Target, a BlaI/MecI/CopY family transcriptional regulator from Streptomycetaceae: MPSGLATRRRRPGTPGAEVLALLRSTRRALTARELLRSLGDDLAHSTVATVLSRMHDKGVLTRTKQGRSYAYAPVRTPRA

Starting antibody Fv: VH: QVQLQQSAAELARPGASVKMSCKASGYTFTDHGIHWVKQRPGQGLEWIGYIYPGEDRTEYNQNFKDKTTLTADKSSSTAYMQLNSLTSEDSAVYYCARSERHRGWDYWGQGTLVTVSA VL: DIVLTQSPASLAVSLGQRATISCRASESINVTLGGSFNWFQQTPGQPPKLLIYGASNLASGVPARFSGSGSGTDFSLNIHPMEEDDTAMYFCQQGQNGLYTFGGGTKLEIK

Binder residues are marked heavy or light and numbered sequentially along each chain; unmarked residues belong to the target. All structures and binding effects described here were predicted by computation, and none was measured in a laboratory.

The site comprised an arginine-rich stretch around R10, a helical face bearing E18, A21 and L22, a second helix bearing R37 and S38, and the acidic loop at D41 and D42. The heavy chain covered this loop, while the light chain reached across the helices. Each mutant was compared with its parent, the best design up to that point.

## Mutant 1

In heavy D31S + heavy H102G + light T32I + light S36D, the replaced histidine had hydrogen-bonded to E18. Heavy D31 had grazed D42, light T32 had grazed R10, and light S36 had no stable partner. With these mutations, predicted binding weakened. No reliable complex emerged, perhaps partly because glycine offered E18 no side chain.

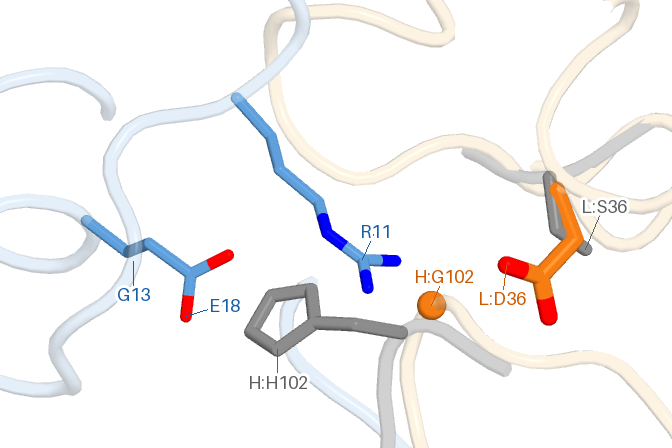
Heavy H102G and light S36D near R11, G13 and E18, with old side chains gray, new ones orange and target residues blue. Each close-up shows one of several predicted models, with close polar atoms joined by dashes; the text counts only contacts that most of the models share.

## Mutant 2

Heavy H102Y + light G34T + light Y53W + light G98E altered the same E18 partner, a glycine skimming S38, a noncontacting framework tyrosine and a glycine whose backbone bonded to R37. Following these mutations, predicted binding was greatly reduced. The binder could not be placed reliably; added bulk at every position may have crowded the interface.

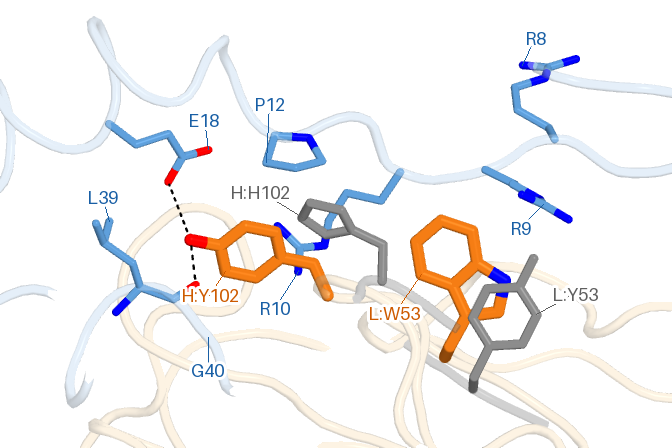
Heavy H102Y and light Y53W near R10, P12 and E18.

## Mutant 3

Heavy Y50F + heavy Y52L + heavy R101E + light T32Y changed tyrosines lying against the D41–A44 loop, an arginine salt-bridged to E18 and the threonine near R10. Introduced together, they were a setback for modelled binding. The binding geometry was uncertain, but a glutamate between E18 and D42 would probably be repelled.

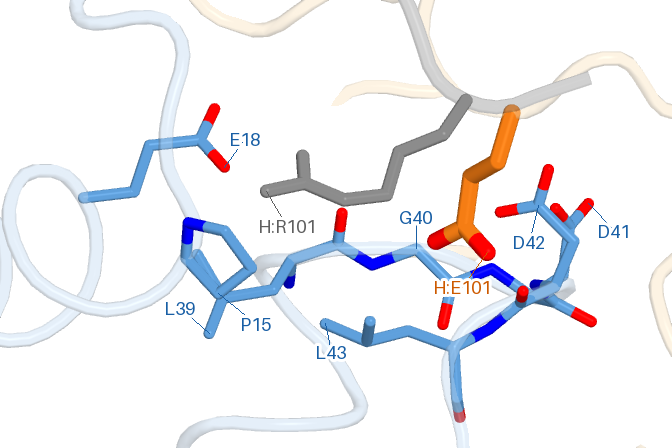
Heavy R101E, overlaid on the parent complex, near E18, D41 and D42.

## Mutant 4

Heavy Y52R + heavy E55T + heavy H102Y + light S56Y replaced residues that had contacted, respectively, D42–A44, A44–S46, E18 and R10. Computationally, this binder compared very unfavorably with the parent. No dependable complex was obtained, so the cause remained unclear, although heavy H102 had now been replaced repeatedly without benefit.

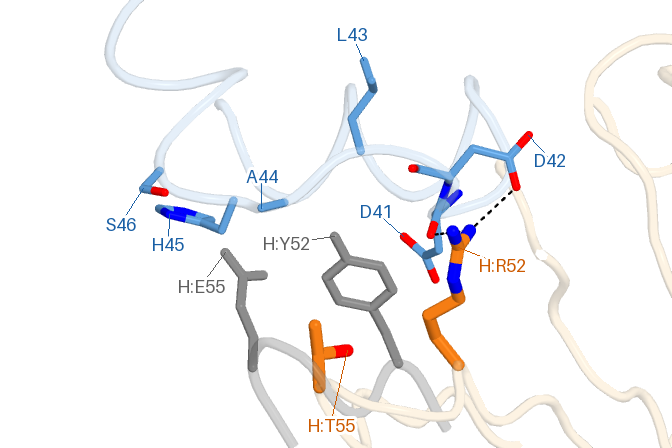
Heavy Y52R and heavy E55T beside D42, A44 and H45.

## Mutant 5

Heavy Y52F + heavy E59F + heavy E100Q + light T32I changed the tyrosine over D42–A44, a glutamate salt-bridged to R37, and residues brushing D42 and R10. So edited, the binder was predicted to bind much more strongly, and it became the parent.

In a shifted complex, heavy F52 lay against D42 and heavy F59 against R37, while heavy Y50 gained hydrogen bonds to D42. Light I32 contacted R9 and bonded through its backbone to R11. An aromatic ring can cover an arginine's long side chain, which may have compensated for the salt bridge. Neutral heavy Q100, still only near D42, may have eased repulsion. No mutation could be credited individually.

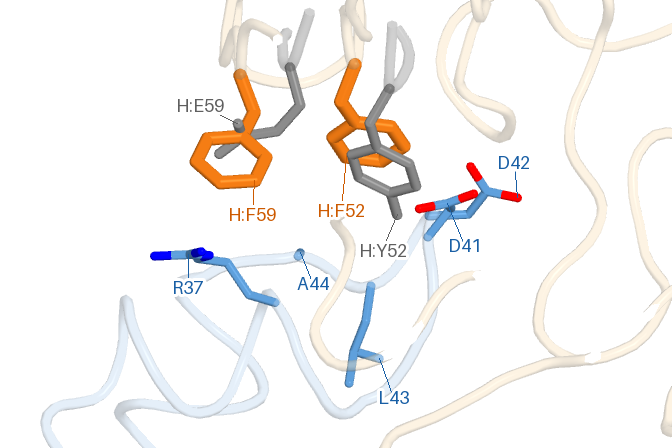
Heavy Y52F and heavy E59F with R37 and D41–A44.

## Mutant 6

Heavy S99N + heavy R101S + light I32L + light N97P replaced a serine engaging D41 and D42, the arginine spanning E18 and the acidic loop, the isoleucine against R9 and an asparagine bonded to S38. This variant's predicted engagement faded sharply. No credible complex formed, plausibly because serine lacked the arginine's charge and reach.

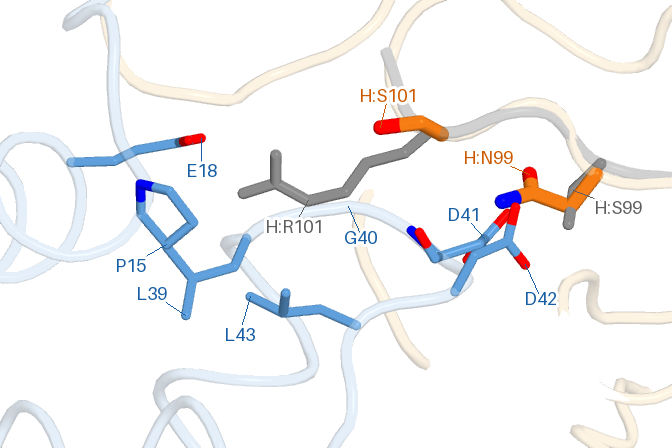
Heavy R101S and heavy S99N, overlaid on the parent complex, near E18, D41 and D42.

## Mutant 7

Heavy Y50I + heavy R101K + light N97L + light Y100F changed hydrogen-bonding partners of D42, L39, S38 and D41, respectively. With these mutations, computed binding weakened. The binder moved: heavy I50 and light F100 disengaged, and light L97 met L30 and the R37 region. Heavy K101 touched D41 but no longer bridged to E18, suggesting that positive charge alone could not replace arginine's branched head.

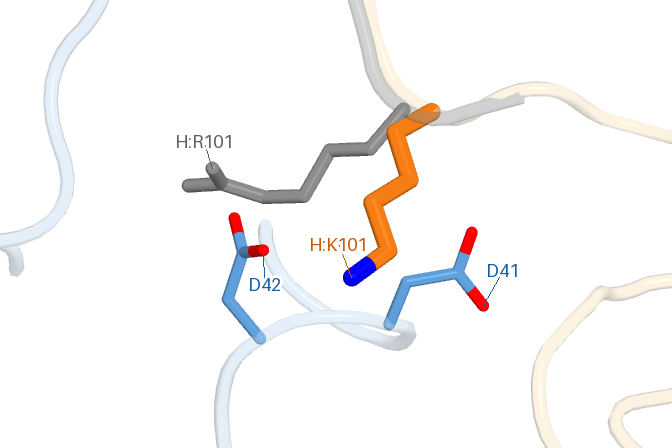
Heavy R101K near D41 and D42, with the parent overlaid on the new complex.

## Mutant 8

Heavy G33S + light L33I + light L99D altered a glycine whose backbone bonded to D42, a leucine against A21 and L22, and a leucine grazing R37. Following these mutations, modelled binding was reduced. Light I33 kept its partners, and light D99 remained peripheral. Heavy S33 bonded to the D41 backbone while heavy Y50 lost its bonds to D42, so the added side chain may have disturbed the loop's fit.

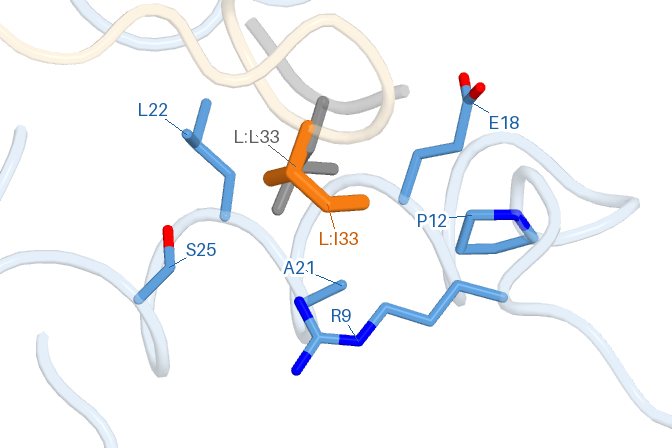
Light L33I facing A21 and L22.

## Mutant 9

Heavy S99G + light L33I + light L99D paired the same light-chain mutations with removal of the serine side chain beside D41 and D42. The combination was roughly neutral for predicted binding, and the parent was kept. Light D99 formed a salt bridge with R37, light I33 also reached P12, and heavy G33 bonded backbone to backbone with D41. These gains may have offset lost bonds to D42.

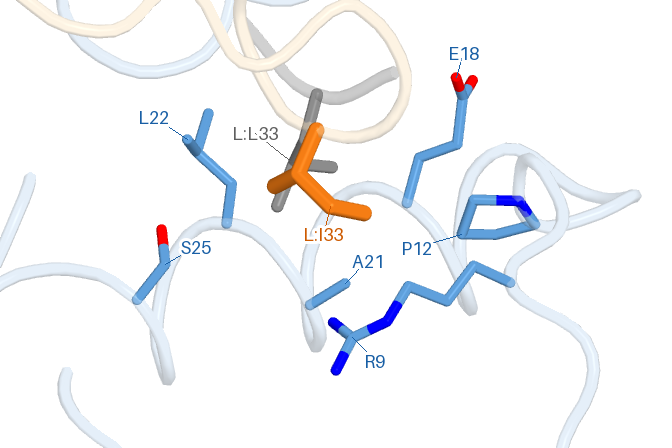
Light L33I with P12, A21 and L22.

## Mutant 10

Heavy R57L + heavy T58S + light G34Y + light Y100F replaced an arginine touching L36 and bonded to the L43 backbone, a noncontacting threonine, a glycine near L22 and S38, and a tyrosine bonded to D41. Computationally, this binder fared far worse than the parent. Its placement was unresolved; leucine's inability to donate arginine's side-chain hydrogen bonds was one possible cause.

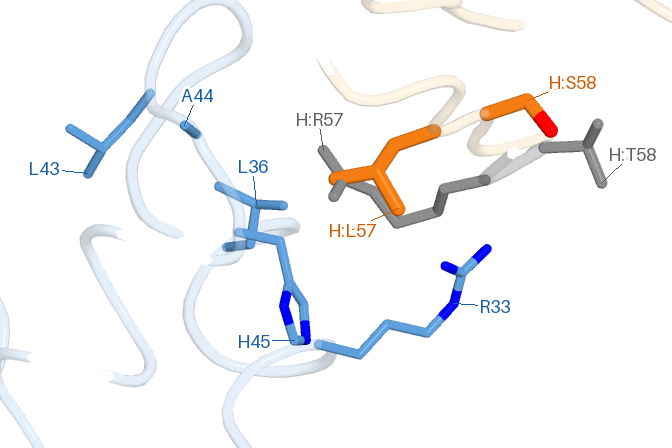
Heavy R57L and heavy T58S near R33, L36 and L43.

## Mutant 11

Heavy G33S + heavy S99G + light N97F changed both small residues at the acidic loop and the asparagine bonded to S38. So edited, the binder was expected to bind much less strongly. It shifted, with heavy S33 bonding to D41, light F97 meeting L22 and heavy R101 losing its bond to L39. Heavy G33S, shared with mutant 8, was the likeliest liability despite its new hydrogen bond.

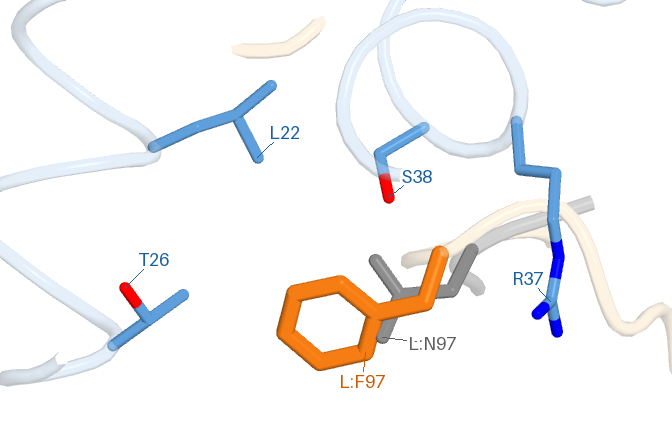
Light N97F near L22, T26 and S38.

## Mutant 12

Heavy F52W + heavy R57F + heavy F59Y + heavy S99T enlarged or reshaped residues contacting, respectively, D42, L36 and L43, R37, and D41 and D42. This variant's modelled engagement fell steeply. Heavy W52 and heavy F57 relocated to P15, heavy Y59 moved to A44, and heavy T99 lost contact. The added bulk probably displaced the binder from the acidic loop.

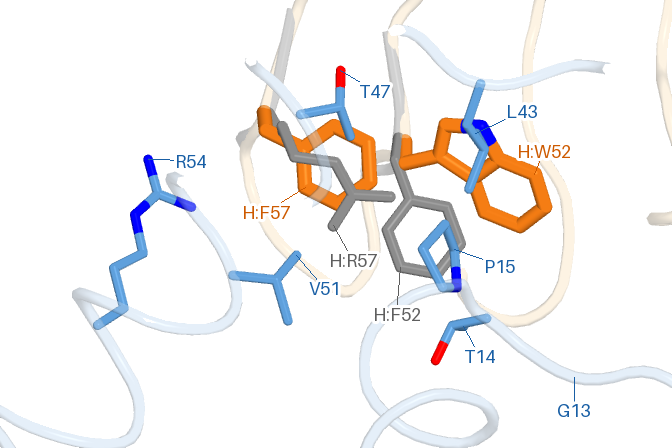
Heavy R57F and heavy F52W near P15, T47 and V51, with the parent overlaid on the new complex.

## Mutant 13

Light L33I + light N97F + light L99D changed the residues against A21 and L22, bonded to S38, and grazing R37. With these mutations, predicted binding improved, and this mutant became the parent.

The binder settled differently. Light I33 stayed on A21 and L22, light F97 covered L22 and S25, and light D99 salt-bridged to R37. Heavy G33 paired with the D41 backbone. Because the other two mutations had brought no gain in mutants 8 and 9, the phenylalanine probably helped, by burying more of the helix's nonpolar face.

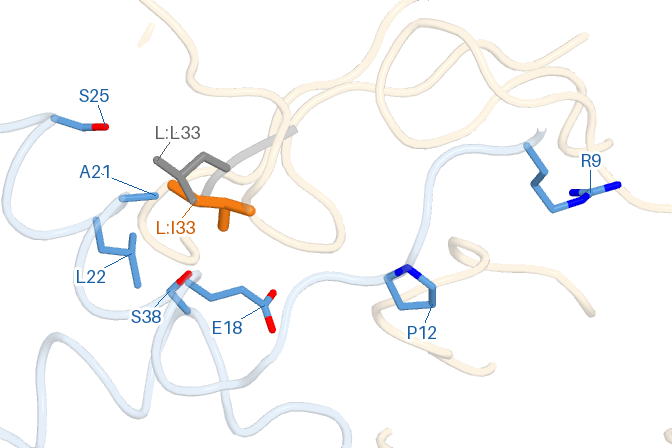
Light L33I beside A21, L22 and S25.

## Mutant 14

Heavy G33K + heavy R101L + light I33S + light G98I replaced glycines backbone-bonded to D41 and R37, the arginine bridging E18 and D42, and the isoleucine on A21 and L22. Following these mutations, computed binding was severely reduced. No trustworthy complex resulted, as might be expected from crowding close backbone contacts while removing both charge pairing and nonpolar cover.

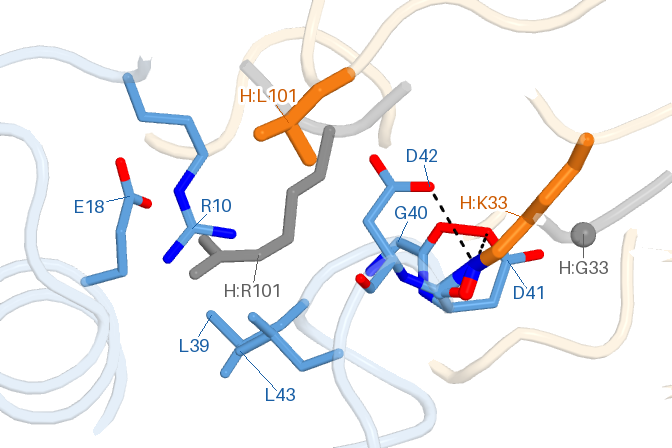
Heavy R101L and heavy G33K near E18, D41 and D42.

## Mutant 15

Heavy F59E + light I32S + light F97N + light D99L changed the ring against R33, L36 and R37, an isoleucine skimming A21, the ring on L22 and S25, and the aspartate paired with R37. Together they were a major setback for predicted binding. Heavy E59 regained its salt bridge to R37 and light N97 its bond to S38, while light S32 and light L99 made no lasting contact. The restored polar contacts apparently could not replace the rings and the aspartate.

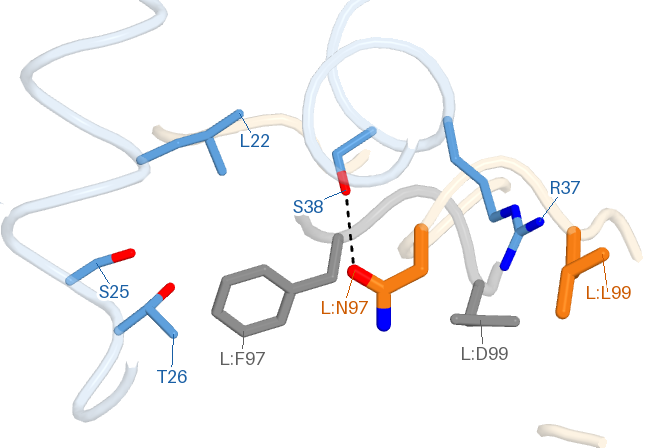
Light F97N and light D99L with L22, R37 and S38.

## Mutant 16

Heavy S99T + heavy Q100E + light F97L altered a serine bonded to the D41 backbone, a glutamine near D42 and the ring on L22 and S25. Computationally, this binder ranked far below the parent. Heavy T99 engaged D41 and D42, but light L97 only brushed the helices, and heavy R101 lost its salt bridge to D42. Poorer nonpolar cover and renewed negative charge near the loop may both have contributed.

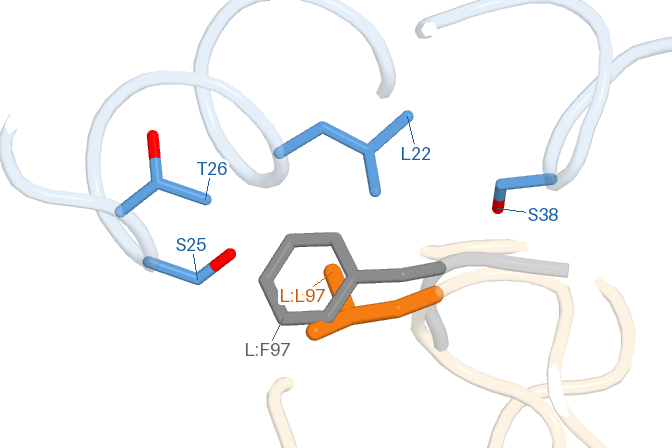
Light F97L near L22, S25 and T26.

## Mutant 17

Heavy G33D + heavy F52L + heavy R103E replaced the glycine paired with D41, the ring over D41–L43 and an arginine close to the like-charged R9. So edited, the binder was predicted to bind far less strongly. It could not be positioned with confidence. An aspartate beside D41 and D42 probably outweighed any relief of repulsion at R9.

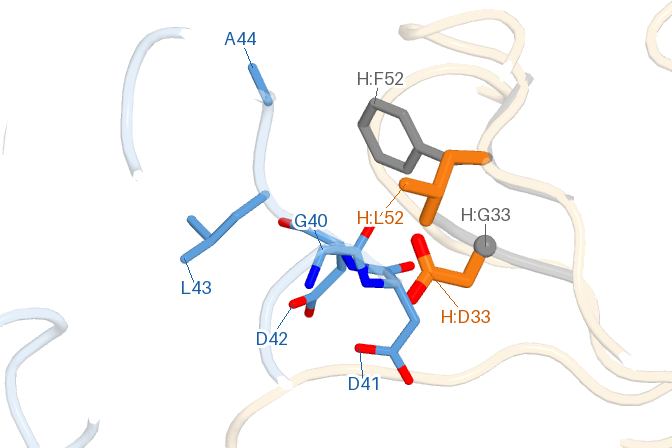
Heavy F52L and heavy G33D, overlaid on the parent complex, beside D41, D42 and L43.

## Mutant 18

Heavy Y50N + heavy S99G + light G34H + light G54A changed a tyrosine bonded to the L36, R37 and D41 backbones, the serine against D41, a glycine backbone-bonded to E18 and a noncontacting glycine. This variant's predicted engagement intensified, and it was retained.

Light H34 kept the E18 bond and added contact with R11 and P12, while light A54 touched nothing steadily. Heavy N50 and heavy G99 only grazed D41, and light Y100 lost its bond to it. The histidine's added surface may have helped, but the contacts did not fully explain the gain.

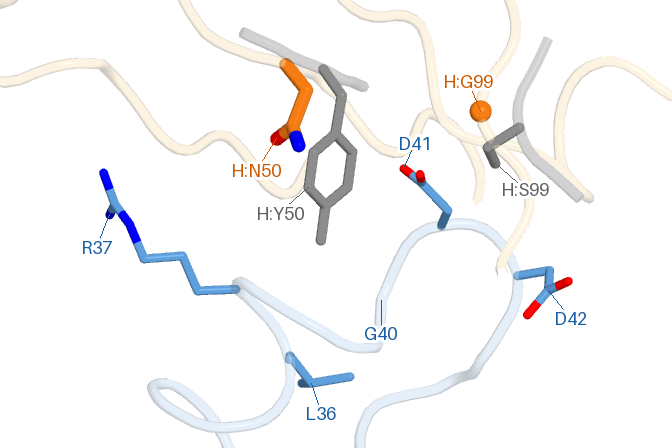
Heavy Y50N and heavy S99G near L36, R37 and D41.

## Final design and target preferences

Mutant 18 was the best design overall, combining its mutations with those of mutants 5 and 13. It was predicted to bind far better than the starting Fv, through a confidently modelled interface.

Final sequence: VH: QVQLQQSAAELARPGASVKMSCKASGYTFTDHGIHWVKQRPGQGLEWIGNIFPGEDRTFYNQNFKDKTTLTADKSSSTAYMQLNSLTSEDSAVYYCARGQRHRGWDYWGQGTLVTVSA VL: DIVLTQSPASLAVSLGQRATISCRASESINVIIHGSFNWFQQTPGQPPKLLIYAASNLASGVPARFSGSGSGTDFSLNIHPMEEDDTAMYFCQQGQFGDYTFGGGTKLEIK

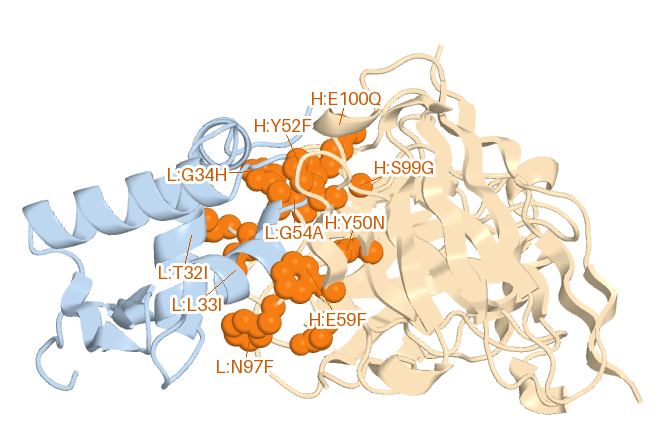
The final complex, with the target pale blue, the binder pale orange and side chains differing from the start as orange spheres.

Mutations were always tested in groups, so preferences at single positions remained inferences. At the acidic loop, the predictions favored arginine at heavy 101 to bridge E18 and D42, glycine at heavy 33 for a close backbone approach, and a small residue at heavy 99. Heavy H35 bonded to D41, heavy F52 covered it, and heavy R57 held the neighboring backbone.

On the helices, the predictions favored phenylalanine at heavy 59 over R33, L36 and R37, with aspartate at light 99 pairing with R37. The face from A21 to T26 suited nonpolar side chains: isoleucines at light 32 and 33 and phenylalanine at light 97. Histidines at light 34 and heavy 102 lay against P12.

The predictions disfavored acidic residues near D41 and D42, any tested side chain at heavy 33 or light 98, bulkier residues than serine at heavy 99, and replacement of heavy R57, heavy R101 or heavy H102.